# A minibinder on the strand and helices of very short patch repair endonuclease

The surface covered by this 90-residue minibinder consisted of an exposed strand edge, the helices beside it and their connecting loops. It belonged to very short patch repair endonuclease, a bacterial enzyme that nicks DNA at T:G mismatches. Nothing was measured in the laboratory: all structures and binding effects were computational predictions.

Target sequence: MRKVKSRDTSLEKRFRSALFKRGLRFRKRSALPGNPDVVFPKERIVVFIDSCFWHGCPQHLRMPKSNRDYWEKKIAKNRRRDEEVNAYYISSEWTALRLWEHDLKENFEKCVASTERMVRAFREGKTKKER

Starting binder: MKLNSIEFSIKGLFIKLYRKGDFIIIDVYGKNGKYLELSIPYKKDVKDEDLYEILLDDLEEEILKRVPKKYRKRFKIMFEISVEVLQEDE

The predicted pose of the binder on its target:
Amino acid sequence: MRKVKSRDTSLEKRFRSALFKRGLRFRKRSALPGNPDVVFPKERIVVFIDSCFWHGCPQHLRMPKSNRDYWEKKIAKNRRRDEEVNAYYISSEWTALRLWEHDLKENFEKCVASTERMVRAFREGKTKKER
Amino acid sequence: MKLNSIEFSIKGLFIKLYRKGDFIIIDVYGKNGKYLELSIPYKKDVKDEDLYEILLDDLEEEILKRVPKKYRKRFKIMFEISVEVLQEDE
């Protein structure tokens, strides 16, 4: 029986380190639903890094070959939990940004840069025409 | 190296922007499911840049009708940056 690891923390740590090096300050721990990977309290932005396996990425889901019923049920449970977390943020004052794990792996610098642009734009309160 | 999708939520809405073929697709979800599916061409494929900006402004205004007034500025920031990032190839 193949075991699947519950998380990949090195990519999350690299992402946070890169944001920090760009001069952004954030929290990596919170009481907020879903345990966001990055929290910007002043801007009210949370960032989630969604695992392609655990969150059922349509593009990159890799199903273990053995115990498929077990893994299908576990992935479905994670999807239902994601829906509950999303419902919280949709009703809240927070802006939730969701980045897929595969995007961080394939387009790391773009993910960091886009997050920085969004956070800094919220600090300035400026739209495209005002920038 | 290009980012293929961006997803975000703001008060009452969940927005997914993603590349598909010749377009960037914009799915807009609310409490009761998908409200809108819109598309824009890649800016590089549009000869008239002023027309592209009018198209983008019109699509943004269509979504803004569903955004509470208090949150429209935050939405514009997230949406406009998301489109810009997905338009960038490198």

The binder's first strand paired with the target backbone at A96 and R98, while its second helix lay across target M118 and F122. Each mutant was built from, and compared with, the best design so far, called the parent sequence. All edits were made in the binder.

## The first and second strands

I6F changed a first-strand isoleucine that rested against target M118. The mutant was predicted to bind less strongly than the parent sequence and was set aside. The phenylalanine reached target L97 and S114 as well as M118, so the wider contact brought no benefit, perhaps because the rigid ring fitted poorly there.

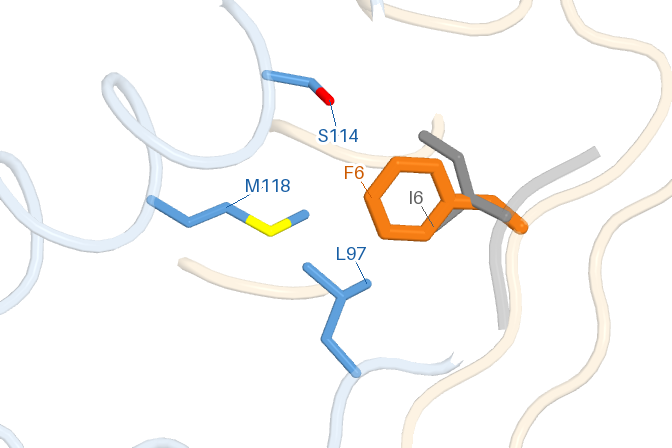
I6F with target L97, S114 and M118, showing the old side chain in gray, the new one in orange and target residues in blue. In every panel, a dashed line is a polar contact in that particular model; the text follows the consensus of the predictions, so the two can differ.

S5T altered the preceding serine, which only grazed target W100 and D103. The modelled interface was about as good as that of the parent sequence, which was retained. Threonine, with its extra methyl group, leaned on W100, but the contact apparently added little.

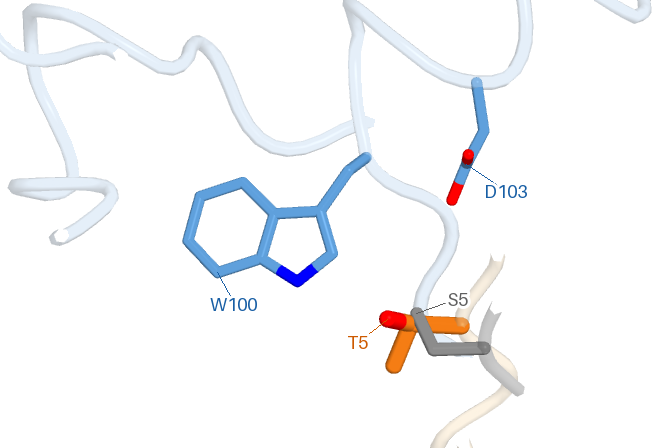
S5T with target W100 and D103.

F14V replaced a second-strand phenylalanine that brushed target I90, and E53L removed a first-helix glutamate paired with target K128. This mutant was expected to bind about as avidly as the parent sequence and was not kept. The valine settled against I90, whereas the leucine found no lasting partner. Either the salt bridge mattered little or the changes offset each other.

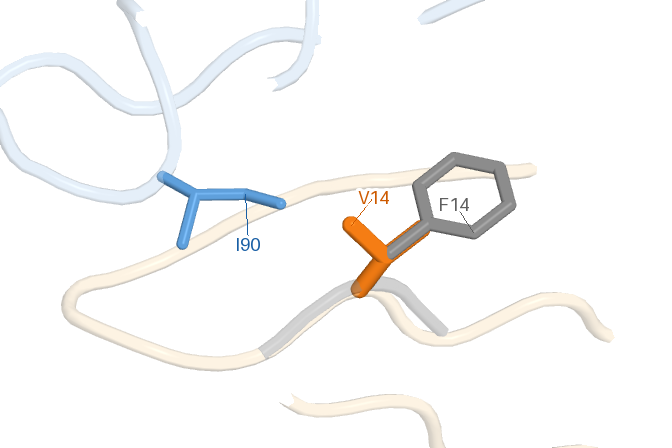
F14V with target I90.

## The second helix and the adjoining strand

L3V shortened a leucine near the amino terminus that lay against target D103 and K110. With it came R74L, at a second-helix arginine that touched target F122 and hydrogen-bonded to T95 and the backbone of E43 and R44. Together the edits severely compromised predicted affinity and were discarded. No reliable bound arrangement emerged. Leucine cannot make arginine's side-chain hydrogen bonds, a possible cause, although neither edit was tested alone.

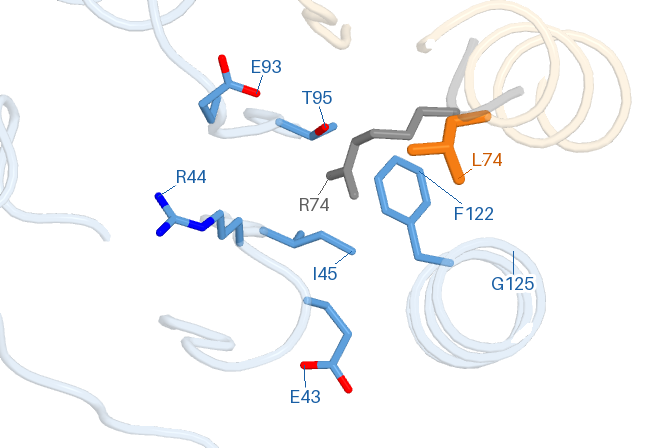
R74L with target E43, R44, T95, F122 and their neighbours.

R74H changed the same arginine, alongside I77K at an isoleucine nestled among target A121, F122 and G125 through T127. The mutant was predicted to bind far less strongly than the parent sequence and was dropped. Again the binder could not be placed with confidence. Histidine lacks arginine's reach and lysine would bring charge to a nonpolar contact, so either could have been responsible.

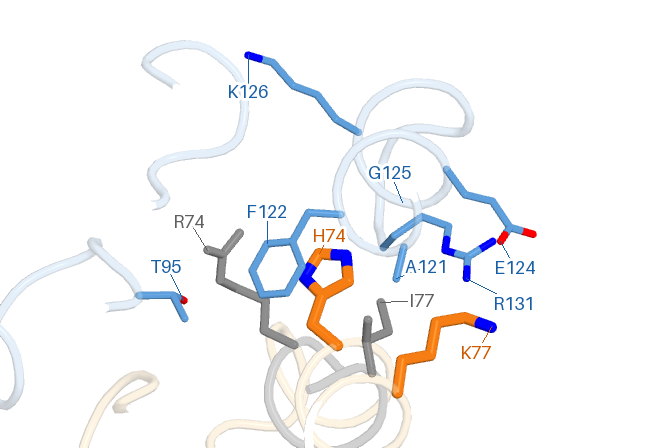
I77K and R74H with target residues including T95, A121, F122 and K126.

E7D shortened a first-strand glutamate that hydrogen-bonded to target W100 and paired through its backbone with R98. M78L accompanied it, at a helix methionine touching target T95, M118 and F122. The computed interface was worse, and the parent sequence stood. The aspartate kept the backbone pairing but lost W100, and the leucine lost F122. Shorter reach at either position could have accounted for the decline.

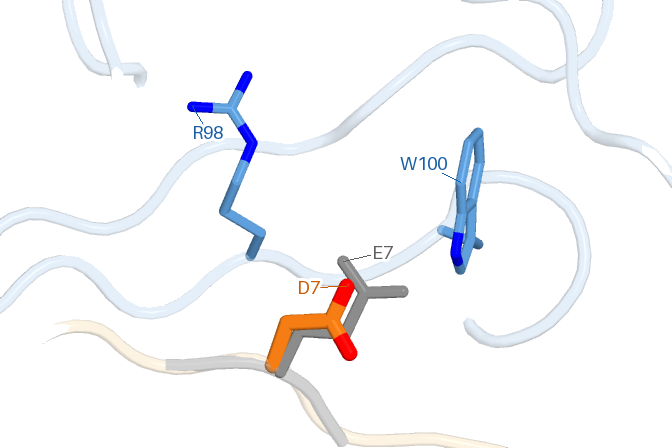
E7D with target R98 and W100.

## The strand edge around target A96

S9M enlarged a first-strand serine whose contact was a backbone hydrogen bond with target A96. The mutant was expected to bind more avidly and became the parent sequence. Methionine preserved that bond while lying against target N86, Y89, I90, A96 and R98. The gain probably came from covering a largely nonpolar patch that serine was too small to fill.

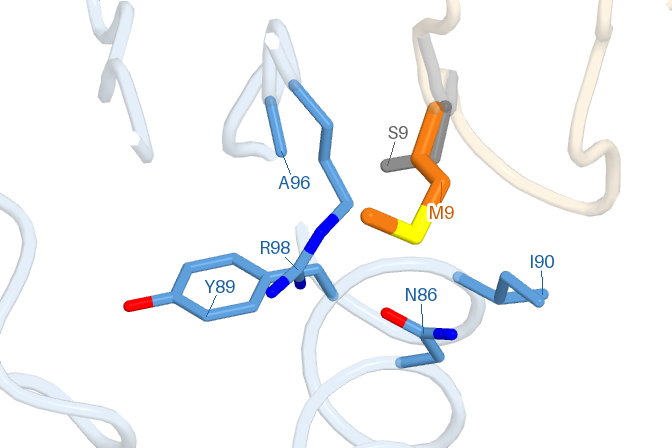
S9M with target N86, Y89, I90, A96 and R98.

M9I changed that methionine in turn, while M1G removed a terminal side chain in slight contact with target E106, N107 and K110. The pair improved predicted affinity, and both edits were carried forward. Isoleucine held the same patch except for R98, and glycine remained at the fringe of N107 and K110. Beta-branched residues favor strands, so isoleucine may have steadied the pairing, but its contribution was not separated from that of M1G.

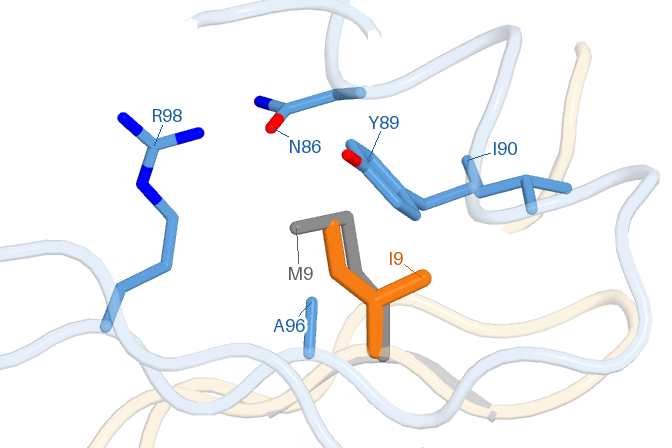
M9I with target N86, Y89, I90, A96 and R98.

E7Q neutralized the glutamate bonded to target W100, which now also lay near the like charge of target D50. Its companion, I26V, affected a third-strand residue without lasting target contact. The mutant was predicted to bind about as strongly as the parent sequence and was not adopted. Glutamine kept the R98 backbone pairing but lost both the W100 bond and the repulsion, effects that may have cancelled. The valine stayed clear of the target.

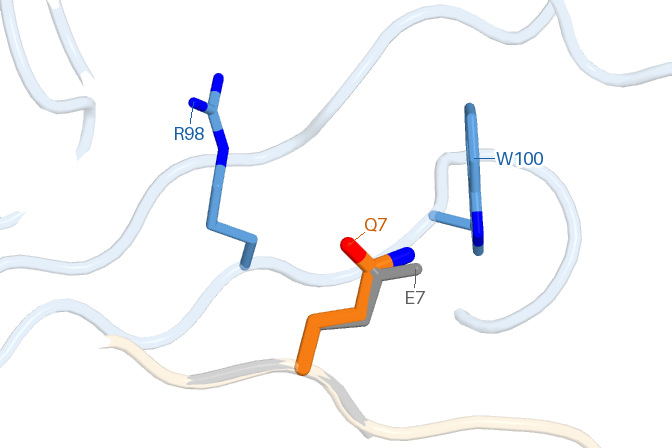
E7Q with target R98 and W100.

I10D put an acid in place of a first-strand isoleucine resting on target T95, and E53D shortened a glutamate that by then had no stable target partner. The modelled interface was much worse, so the parent sequence remained. No trustworthy complex was obtained. Aspartate is costly to bury and suits strands poorly, which made I10D the likelier cause, though unproven.

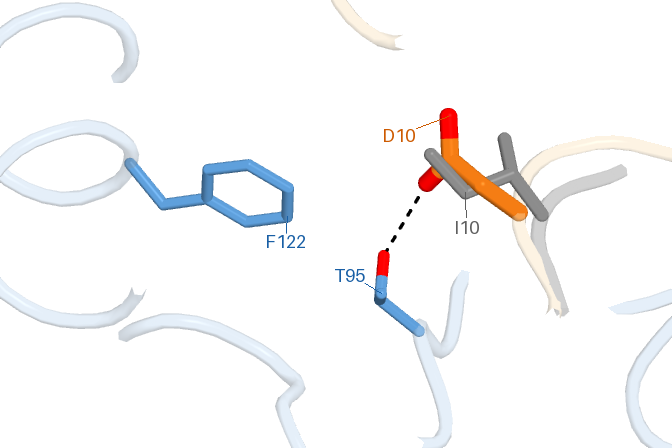
I10D with target T95 and F122.

I9M restored methionine where isoleucine covered target N86, Y89, I90 and A96, and S82Y enlarged a second-helix serine just within reach of target M118. The mutant was expected to bind far less avidly than the parent sequence and was rejected. Its position on the target was uncertain. Since methionine had served at position 9 before, crowding by the tyrosine seemed the more plausible explanation.

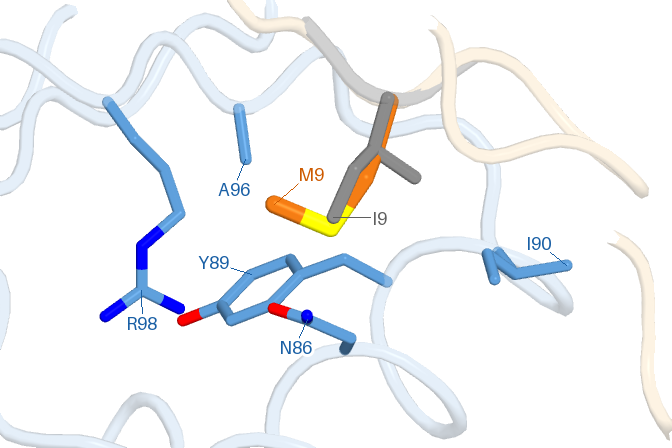
I9M with target N86, Y89, I90, A96 and R98.

## The amino terminus, the first strand and the turn at target I90

K2H replaced a loop lysine whose backbone hydrogen-bonded to target N107. Predicted affinity was essentially conserved, and the parent sequence was left unchanged. Histidine made the same bond, as was reasonable for a contact that needed no particular side chain.

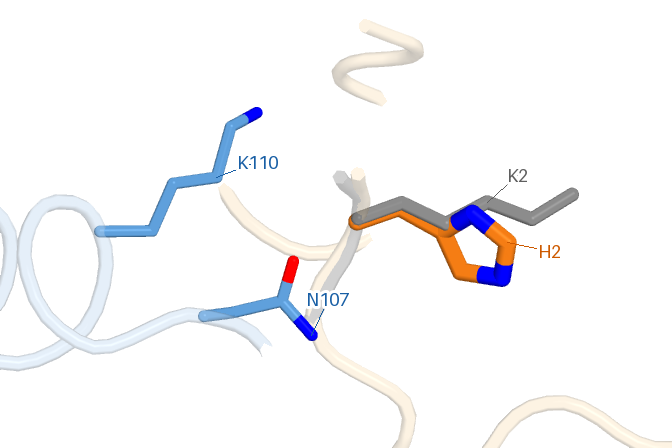
K2H with target N107 and K110.

L13K introduced a charge at a second-strand leucine that scarcely met target I90. The mutant was predicted to bind much less strongly than the parent sequence and was abandoned. Lysine stayed equally peripheral, while distant hydrogen bonds from binder N4 to target D103 and from binder R74 to target R44 disappeared. The local contacts did not explain so large a loss; the leucine may have supported the binder's own fold.

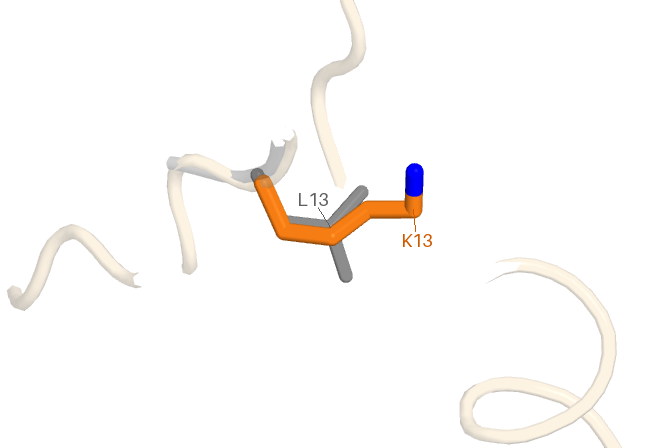
L13K, with no target residue close enough to be drawn.

I9S returned serine to the patch around target Y89 and I90, while I77W enlarged the helix isoleucine then touching target A121, F122, K126 and T127. The computed interface was far poorer than that of the parent sequence, and neither edit was kept. Serine hydrogen-bonded to the A96 backbone but left the patch uncovered, and tryptophan met A121, F122 and G125. Lost packing at position 9 agreed with the earlier S9M result, although the bulky ring may also have contributed.

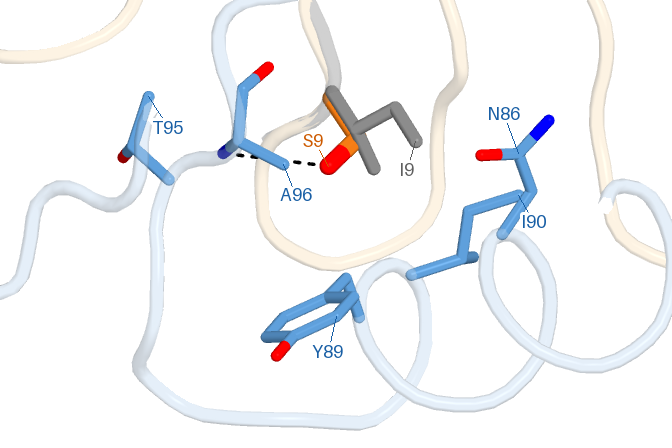
I9S with target N86, Y89, I90, T95 and A96.

L3V again trimmed the leucine against target D103 and K110, this time with S5G at a serine then hydrogen-bonded to D103. The mutant was expected to bind more avidly and became the parent sequence. Valine kept both partners and added target N107, and the glycine bonded to D103 through its backbone. Binder N4 now rested on target W100, and the backbone of binder G1 bonded to target K110. Smaller residues may have let this segment lie closer, though neither edit could be credited alone. Valine's acceptance here also pointed to R74L as the trouble in the earlier pairing.

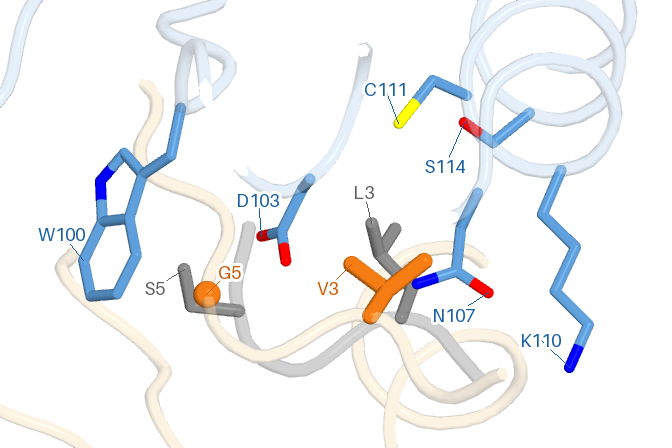
L3V and S5G with target residues including W100, D103, N107 and K110.

E7Q revisited the glutamate beside target D50, R98 and W100, together with K31E at a loop lysine lacking steady target contact. Predicted affinity was compromised, and the parent sequence was retained. Glutamine again kept only the backbone pairing, the new glutamate grazed target I90, and the contacts from binder G1 to K110 and binder N4 to W100 were lost. Because E7Q had been tolerated before, the charge reversal or the altered amino terminus could have made the difference.

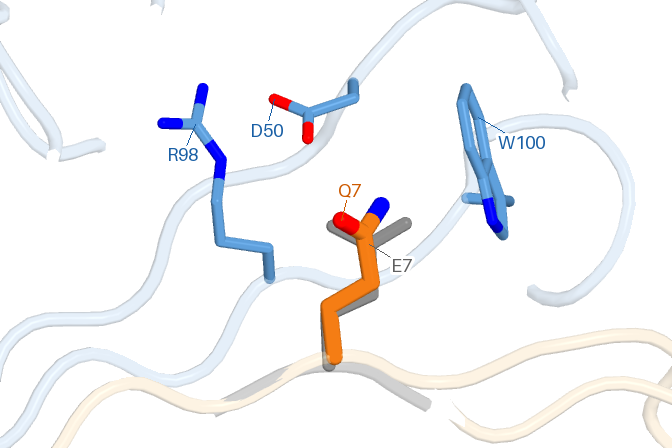
E7Q with target D50, R98 and W100.

G12I added a branched side chain to the turn glycine whose backbone bonded to that of target I90. The mutant was predicted to bind far less strongly than the parent sequence and was discarded. The binder took up a different position, with the isoleucine out of steady contact. The turn probably needed glycine's small size or its unusual backbone freedom.

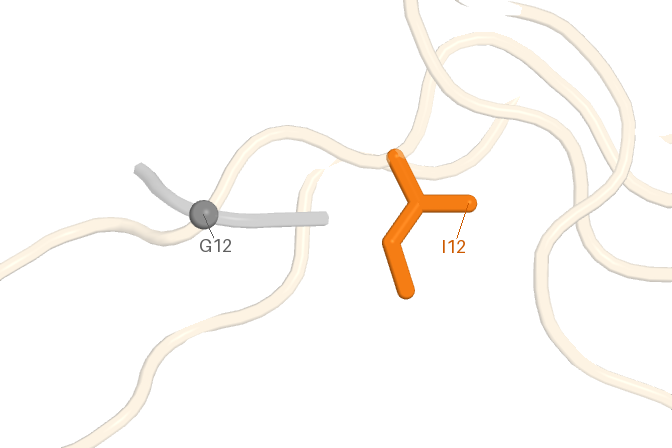
G12I with the old binder laid onto the new pose and no target residue near enough to be drawn.

K11R exchanged the neighbouring lysine, which leaned on target S91 and hydrogen-bonded to its backbone. The modelled interface was about equal to that of the parent sequence, which stayed in place. Arginine kept the packing without the hydrogen bond, suggesting that either long basic residue could serve.

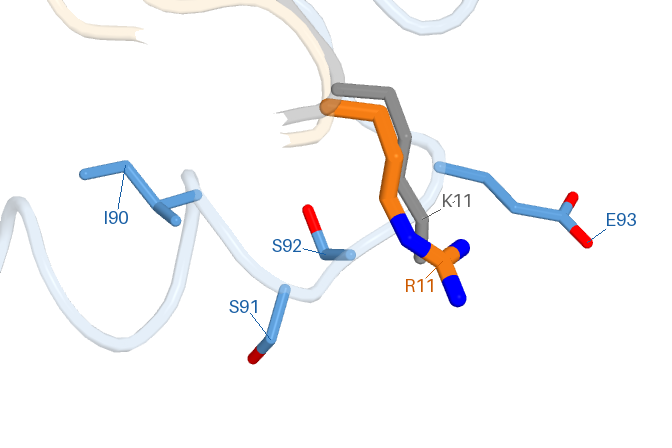
K11R with target I90, S91, S92 and E93.

## The interface as a whole

The best design carried M1G, L3V, S5G and S9I relative to the start. Its complex was modelled with confidence, and it was predicted to bind far better than the starting binder.

Final binder: GKVNGIEFIIKGLFIKLYRKGDFIIIDVYGKNGKYLELSIPYKKDVKDEDLYEILLDDLEEEILKRVPKKYRKRFKIMFEISVEVLQEDE

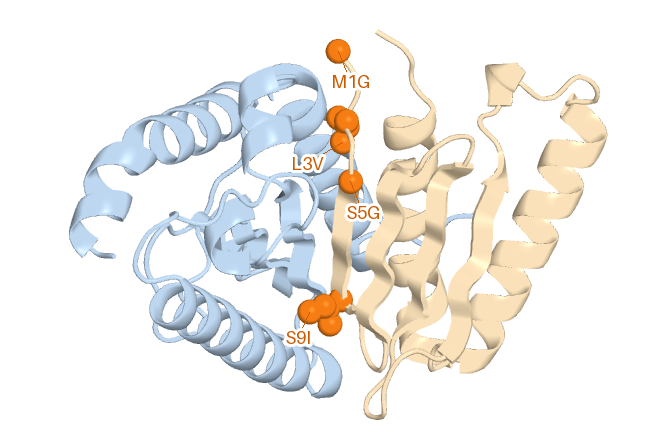
The final complex, with the target in pale blue, the binder in pale orange and side chains that differ from the start as orange spheres.

The predictions favored a binder strand paired with target A96 and R98, with a hydrophobic residue at binder position 9, isoleucine in the best design, covering target Y89 and I90. They favored glycine at binder position 12 and small residues at 1, 3 and 5, along the target surface from W100 to K110. On the second helix, the best design retained R74 and the nonpolar I77, M78 and I81 over the target patch around M118 and F122, with binder E84 paired to target R117.

Binder positions 2 and 11 tolerated the substitutions tried. The predictions argued against phenylalanine at 6, isoleucine at 12 and lysine at 13. Less certainly, because these edits came in pairs, they also argued against replacing R74, placing charge at 10 or 77, and adding bulk at 77 or 82.